# Mutational analysis of a minibinder against an Aeromonas Arm domain protein

The target was an Arm DNA-binding domain-containing protein from Aeromonas.

Target sequence: MPSTDITARQAKWSGKPNGDKLADEKGLFLLVNKSGKYWKLKYRHGGKEKKLALGVYPEVSLREARAKRDEARRVIAEGIDPGTIN

Starting binder sequence: SSKLRRKFRKFRNGIEDYKNNPGSIDDDEITEMAFEVLEELLKIGSPDIRKRVEKIKDELEEKVMRLNTDDAIPYLEKALNEIKPLVIEVEN

Folding the sequences together gives this model.
Amino acid sequence: MPSTDITARQAKWSGKPNGDKLADEKGLFLLVNKSGKYWKLKYRHGGKEKKLALGVYPEVSLREARAKRDEARRVIAEGIDPGTIN
Amino acid sequence: SSKLRRKFRKFRNGIEDYKNNPGSIDDDEITEMAFEVLEELLKIGSPDIRKRVEKIKDELEEKVMRLNTDDAIPYLEKALNEIKPLVIEVEN
Repeated sequence: MPSTDITARQAKWSGKPNGDKLADEKGLFLLVNKSGKYWKLKYRHGGKEKKLALGVYPEVSLREARAKRDEARRVIAEGIDPGTIN
Repeated sequence: SSKLRRKFRKFRNGIEDYKNNPGSIDDDEITEMAFEVLEELLKIGSPDIRKRVEKIKDELEEKVMRLNTDDAIPYLEKALNEIKPLVIEVEN
């Protein structure tokens, strides 16, 4: 289910130790836990499924997270693991 | 307890599967296994063990969930090494 800025702002941690995931599109999701809300990108590289940390909500907005996701996806399309760049 | 040992082995084996069998498991699944061991230790451990478990649990919640996968795996290995002596203490 795509995220909206309202959904991201209103998200609350359910108490699940592994955190709650609110999916956006193209692999982007918001991870919600005890300490905060974190933008992540799910992707594949070298046959492995990986997550890239894109920043902390609300310092990084939904719009900014989507821009970071799109940039990372361009790097992946070039055969480069964005996780190794930092 | 046999339940604690099974959960600990599952967690340890999850890390090994990630390393040896690409695509078989991801870091979120391994993190879940770690929490399952920690939750079991909270049920049966002494007050001292429970306090140590809460510290490990807080570190995982704060650090591992915020990291890229390649950085999270070493933290999960560190957690395995910290959890192992607690499992031994409870079982003895």

All structures and binding outcomes described here were computational predictions rather than experimental measurements.

## 1. E39R+R66T+D70E

Binder E39 grazed target P17, R66 rested against target Y38, and D70 formed a salt bridge with target K50 near the like-charged target D81. Predicted engagement of the target waned, and the starting design remained the template. R39 and T66 preserved their contacts, but E70 lost its bridge, as did binder D58 with target K34. Weaker charge pairing may have contributed.

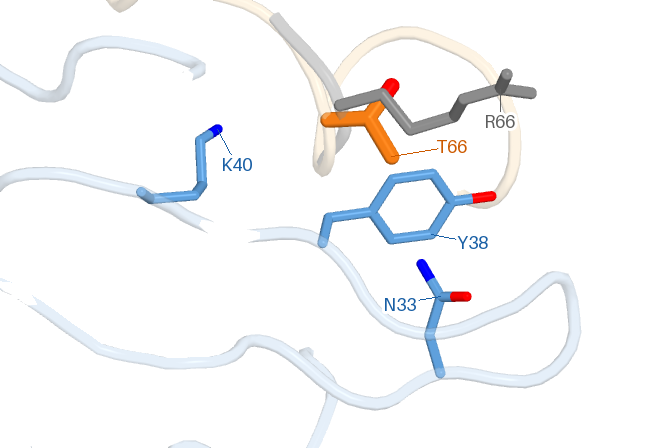
R66T beside target N33, Y38 and K40, with the old side chain gray, the new one orange and target residues blue. The close-ups each come from a single predicted structure, whose polar contacts are dashed; the text goes by what most predictions agree on, which may be fewer bonds.

## 2. M65P+N68H

In binder helix 3, M65 contacted target N18, L31 and N33; in the following loop, N68 met target L52 and hydrogen-bonded to the backbone of target A53. The mutations were predicted to improve binding, and this mutant became the template. P65 settled against target L31 and Y38, retaining a backbone hydrogen bond to target K40, while H68 bonded to target Y43 and touched L52 and G83. Proline may have stiffened the approach to the loop, although neither mutation was tested alone.

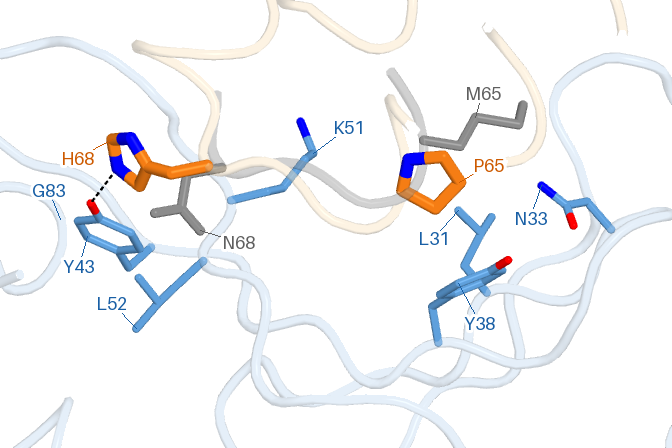
M65P+N68H among target L31, Y38, Y43, L52 and G83.

## 3. D28P+D70P

Binder D28, in helix 2, paired with target K21 and K51, and D70, in helix 4, with target K50. The modelled mutant seemed to bind far less strongly than the template. No reliable placement emerged, plausibly because the prolines removed both charges and constrained the helical backbones.

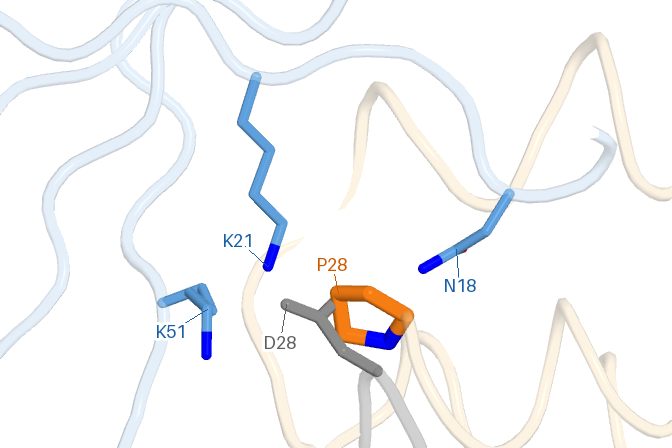
D28P beside target N18, K21 and K51.

## 4. G23S+D26H+L67F+T69W

In the binder's loops, G23 skimmed target G47 and K48, D26 paired with target K51, and the L67 backbone bonded to target K40. Binder T69 lay against target K50 and hydrogen-bonded to the target K51 backbone. Predicted engagement fell sharply. S23 and W69 held no steady contact, while H26 and F67 merely brushed the target. Bulky tryptophan probably could not reproduce threonine's close hydrogen bonding.

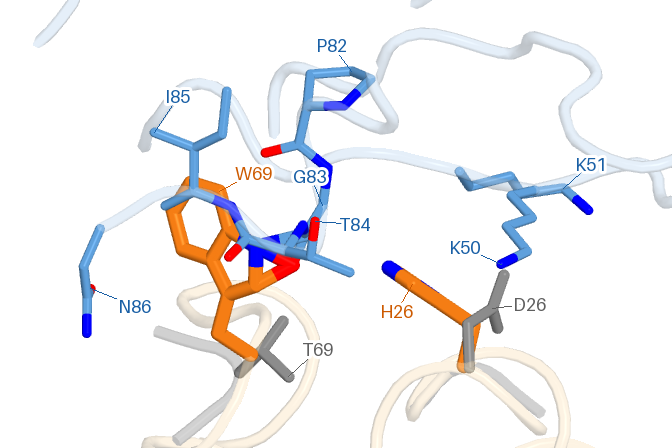
T69W+D26H near target K50, K51 and G83, with the old binder overlaid on the new pose.

## 5. V53S+E61S+E62K

Along binder helix 3, V53 lacked steady contact, E61 touched target K34 and bonded through its backbone to target N33 and S35, and E62 grazed target S35 and Y38. The mutations left predicted binding about level, and the template was retained. S61 kept both bonds, suggesting that they did not require glutamate. Binder K62 leaned on target S35 and E54 paired with target K34, without evident net benefit.

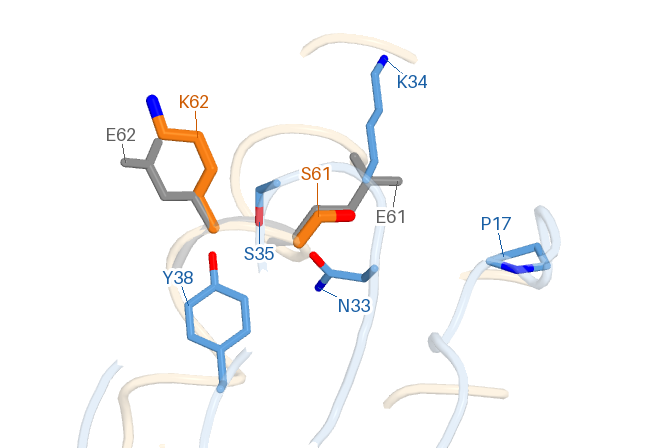
E61S+E62K beside target N33, K34, S35 and Y38.

## 6. E61L+P65D+R66I+H68Y

Binder E61 adjoined target N33 to S35, P65 and R66 shared target Y38, and H68 reached target Y43, L52 and G83. Modelled binding appeared much weaker than the template's, and the pose was uncertain. Charge beside hydrophobic target L31, or bulk at binder position 68, could have been responsible.

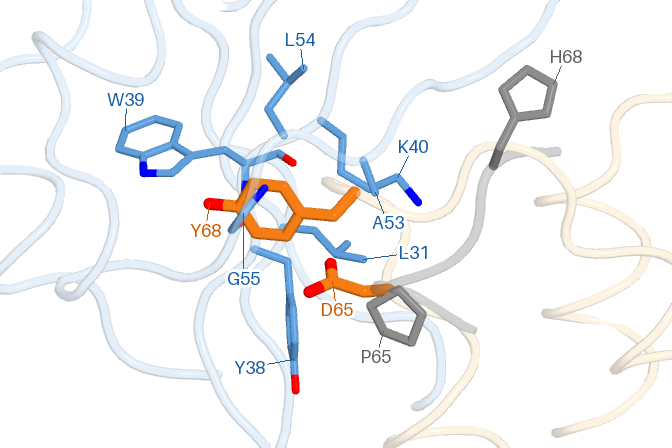
H68Y+P65D overlaid on the earlier pose, near target L31, Y38, K40 and A53.

## 7. D26Q+F35S+P65V

Binder D26 paired with target K51, F35 covered target P17 and N18, and P65 contacted target L31 and Y38. Computed engagement dropped steeply. No dependable complex was found, perhaps because a charge, an aromatic surface and proline's rigidity disappeared together.

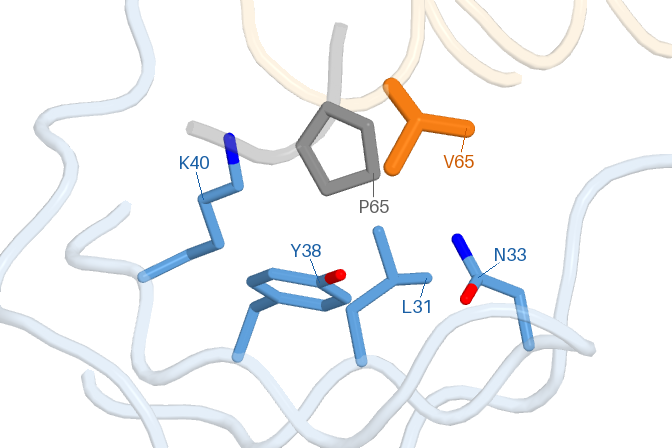
P65V beside target L31, N33, Y38 and K40.

## 8. E32S+L67E+D70Y

Binder E32 touched target N18, the L67 backbone bonded to target K40, and D70 paired with target K50. Against the template, these mutations were predicted to give a much poorer binder. Its position was unresolved; removing the acid facing target K50 and charging a hydrophobic loop position were both possible causes.

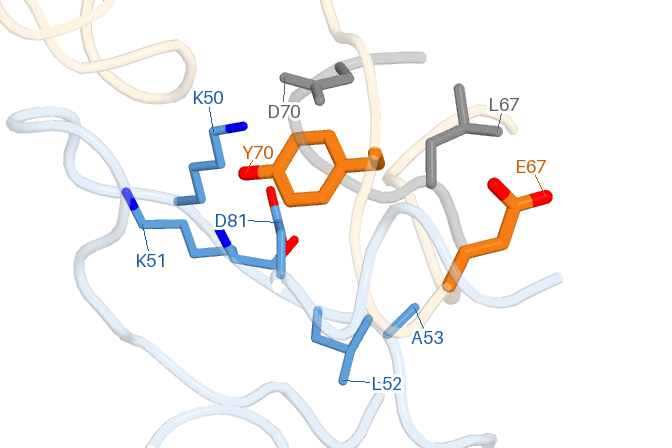
D70Y+L67E overlaid on the earlier pose, near target K50, A53 and D81.

## 9. E62H+P65K+D70E

Binder E62 lightly touched target S35 and Y38, P65 met target L31, Y38 and K40, and D70 bridged to target K50. In the prediction, this mutant seemed to bind far more weakly and lacked a credible pose. Binder K65 may have been repelled by target K40.

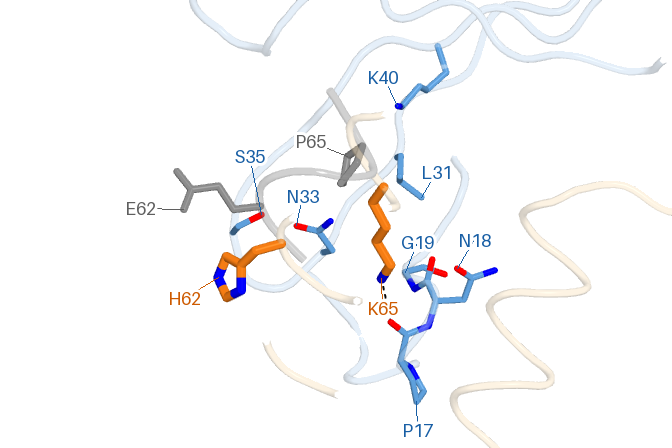
P65K+E62H near target L31, N33, S35 and K40.

## 10. V64D+D70Q

Binder V64 only grazed target K40, whereas D70 paired with target K50. Predicted engagement declined greatly, leaving no trustworthy pose. Neutral glutamine could not sustain the salt bridge, and replacing hydrophobic valine with aspartate may have disturbed helix 3.

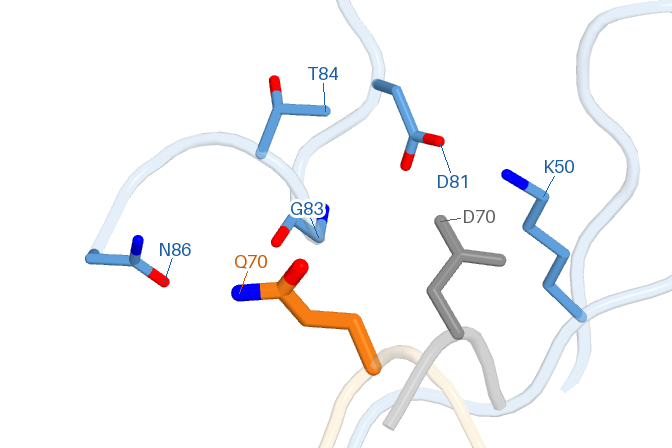
D70Q overlaid on the earlier pose, near target K50 and D81.

## 11. F35Y+E61A+A72Q

Binder F35 lay over target P17 and N18, E61 adjoined target N33 to S35, and A72 had no lasting contact. The combination gave a better predicted binder and became the template. Y35 and A61 preserved their predecessors' contacts, Q72 gained none, and binder H68 additionally touched target K50. These small differences did not clearly explain the gain.

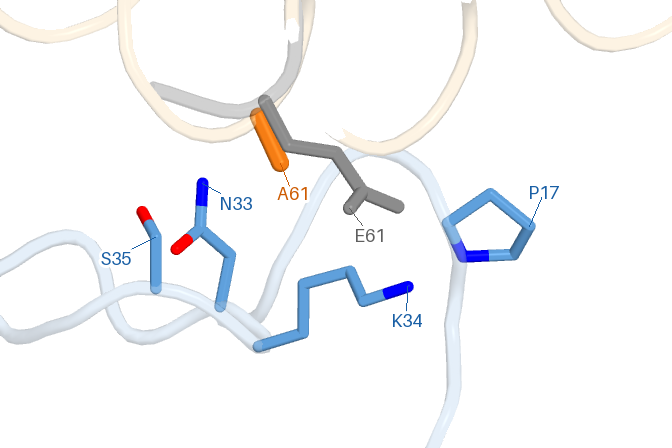
E61A beside target P17, N33, K34 and S35.

## 12. N21R+S24R+E32D+E62Q

Binder N21 brushed target K48, E32 target N18, and E62 target S35 and Y38; S24 had no steady partner. The mutant seemed, as modelled, to bind about as strongly as the template, which was kept. D32 hydrogen-bonded to target N18, Q62 stayed peripheral and neither arginine engaged. Losing the contact between binder H68 and target K50 may have offset the new bond.

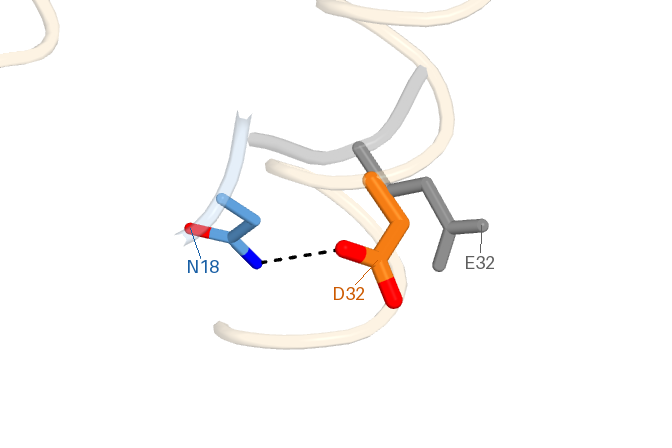
E32D beside target N18.

## 13. Y35G+D58P

Binder Y35 covered target P17 and N18, and D58 formed a salt bridge with target K34. Computed engagement weakened markedly. Neither replacement maintained contact, and binder T31, A61 and H68 also lost packing. Glycine and proline both disfavor helices, which may have compounded the losses.

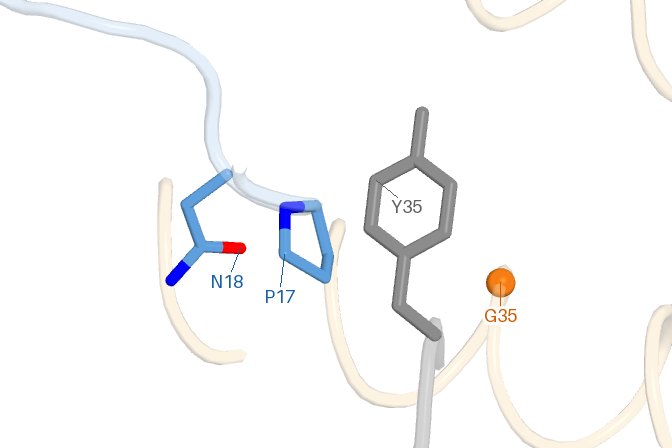
Y35G beside target P17 and N18.

## 14. T31L+R66F+D70E

Binder T31 contacted target N18, R66 target Y38, and D70 target K50. Relative to the template, the mutations were predicted to impair binding. L31 and E70 kept those partners and F66 added target V56, but binder H68 exchanged target Y43 and K50 for A53. That rearrangement possibly outweighed the extra hydrophobic contact.

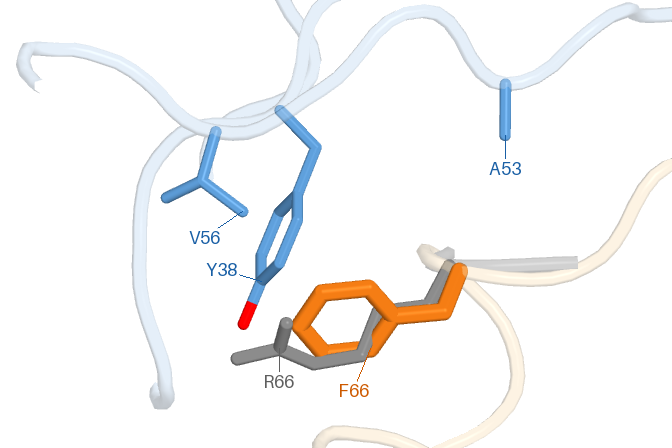
R66F beside target Y38, A53 and V56.

## 15. G23F+D27E+E62K+H68N

Binder G23 skimmed target K48, D27 paired with target K51, E62 grazed target S35 and Y38, and H68 contacted target Y43, K50, L52 and G83. The modelled mutant appeared to bind more strongly and became the template. F23 lay against target G47 and K48, and that lysine gained a hydrogen bond with the binder I25 backbone and took over binder D26's salt bridge from target K51. E27 and K62 preserved earlier contacts, while the restored N68 again bonded to the target A53 backbone. Better anchoring of the loop around F23 was a plausible, though unisolated, cause.

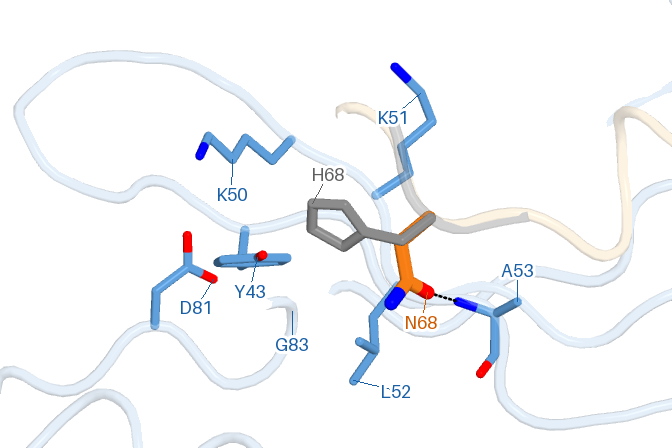
H68N among target Y43, K50, L52, A53 and G83.

## 16. F23L+E32Y+P65F+N68Y

Binder F23 covered target G47 and K48, E32 brushed target N18, P65 met target Y38 and K40, and N68 adjoined target L52 and A53. Predicted engagement deteriorated severely. The binder could not be placed reliably, perhaps because the new aromatic rings crowded the interface.

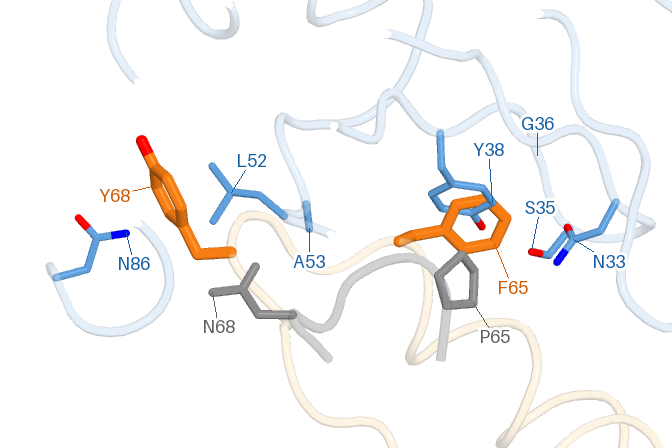
N68Y+P65F overlaid on the earlier pose, near target N33, Y38, L52 and A53.

## 17. D26K+D28S+A61I+K62E

Binder D26 paired with target K48 and D28 with target K21 and K51; A61 adjoined target N33 to S35, and K62 grazed target S35 and Y38. The mutations yielded a poorer predicted binder and were not retained. K26 paired with target E49, and I61 and E62 added packing, but S28 kept only a backbone bond to target N18. The lost bridges to target lysines probably outweighed these gains.

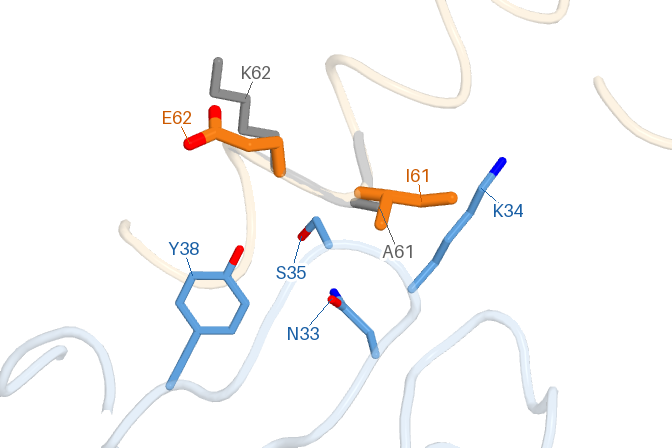
A61I+K62E beside target N33, K34, S35 and Y38.

## Final design and interface preferences

Mutant 15 was the best design and was predicted to bind far better than the start. It carried G23F+D27E+F35Y+E61A+E62K+M65P+A72Q, position 68 having reverted to asparagine.

Final binder sequence: SSKLRRKFRKFRNGIEDYKNNPFSIDEDEITEMAYEVLEELLKIGSPDIRKRVEKIKDELAKKVPRLNTDDQIPYLEKALNEIKPLVIEVEN

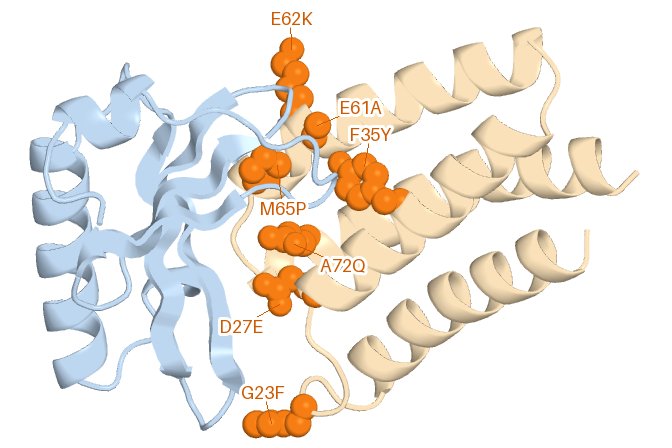
The final complex, with the target pale blue, the binder pale orange and side chains differing from the start as orange spheres.

The predictions favored binder acids facing target lysines: D26 for K48, aspartate or glutamate at 27 for K51, D28 for K21 and K51, D58 for K34, and D70 for K50. Every mutant replacing D70 fared worse, even with glutamate, although each carried other mutations.

They also favored aromatic rings at binder position 23, against target G47 and K48, and at 35, against target P17, with P65 and R66 against target Y38. Binder positions 61, 65 and 67 hydrogen-bonded through their backbones, and a small side chain sufficed at 61. Asparagine or histidine suited binder position 68, and threonine at 69 matched the target K51 backbone.

The predictions disfavored combinations that removed the lysine-facing acids, replaced binder P65, introduced glycine at 35 or proline at 28, 58 or 70, or placed tyrosine at 68 or tryptophan at 69.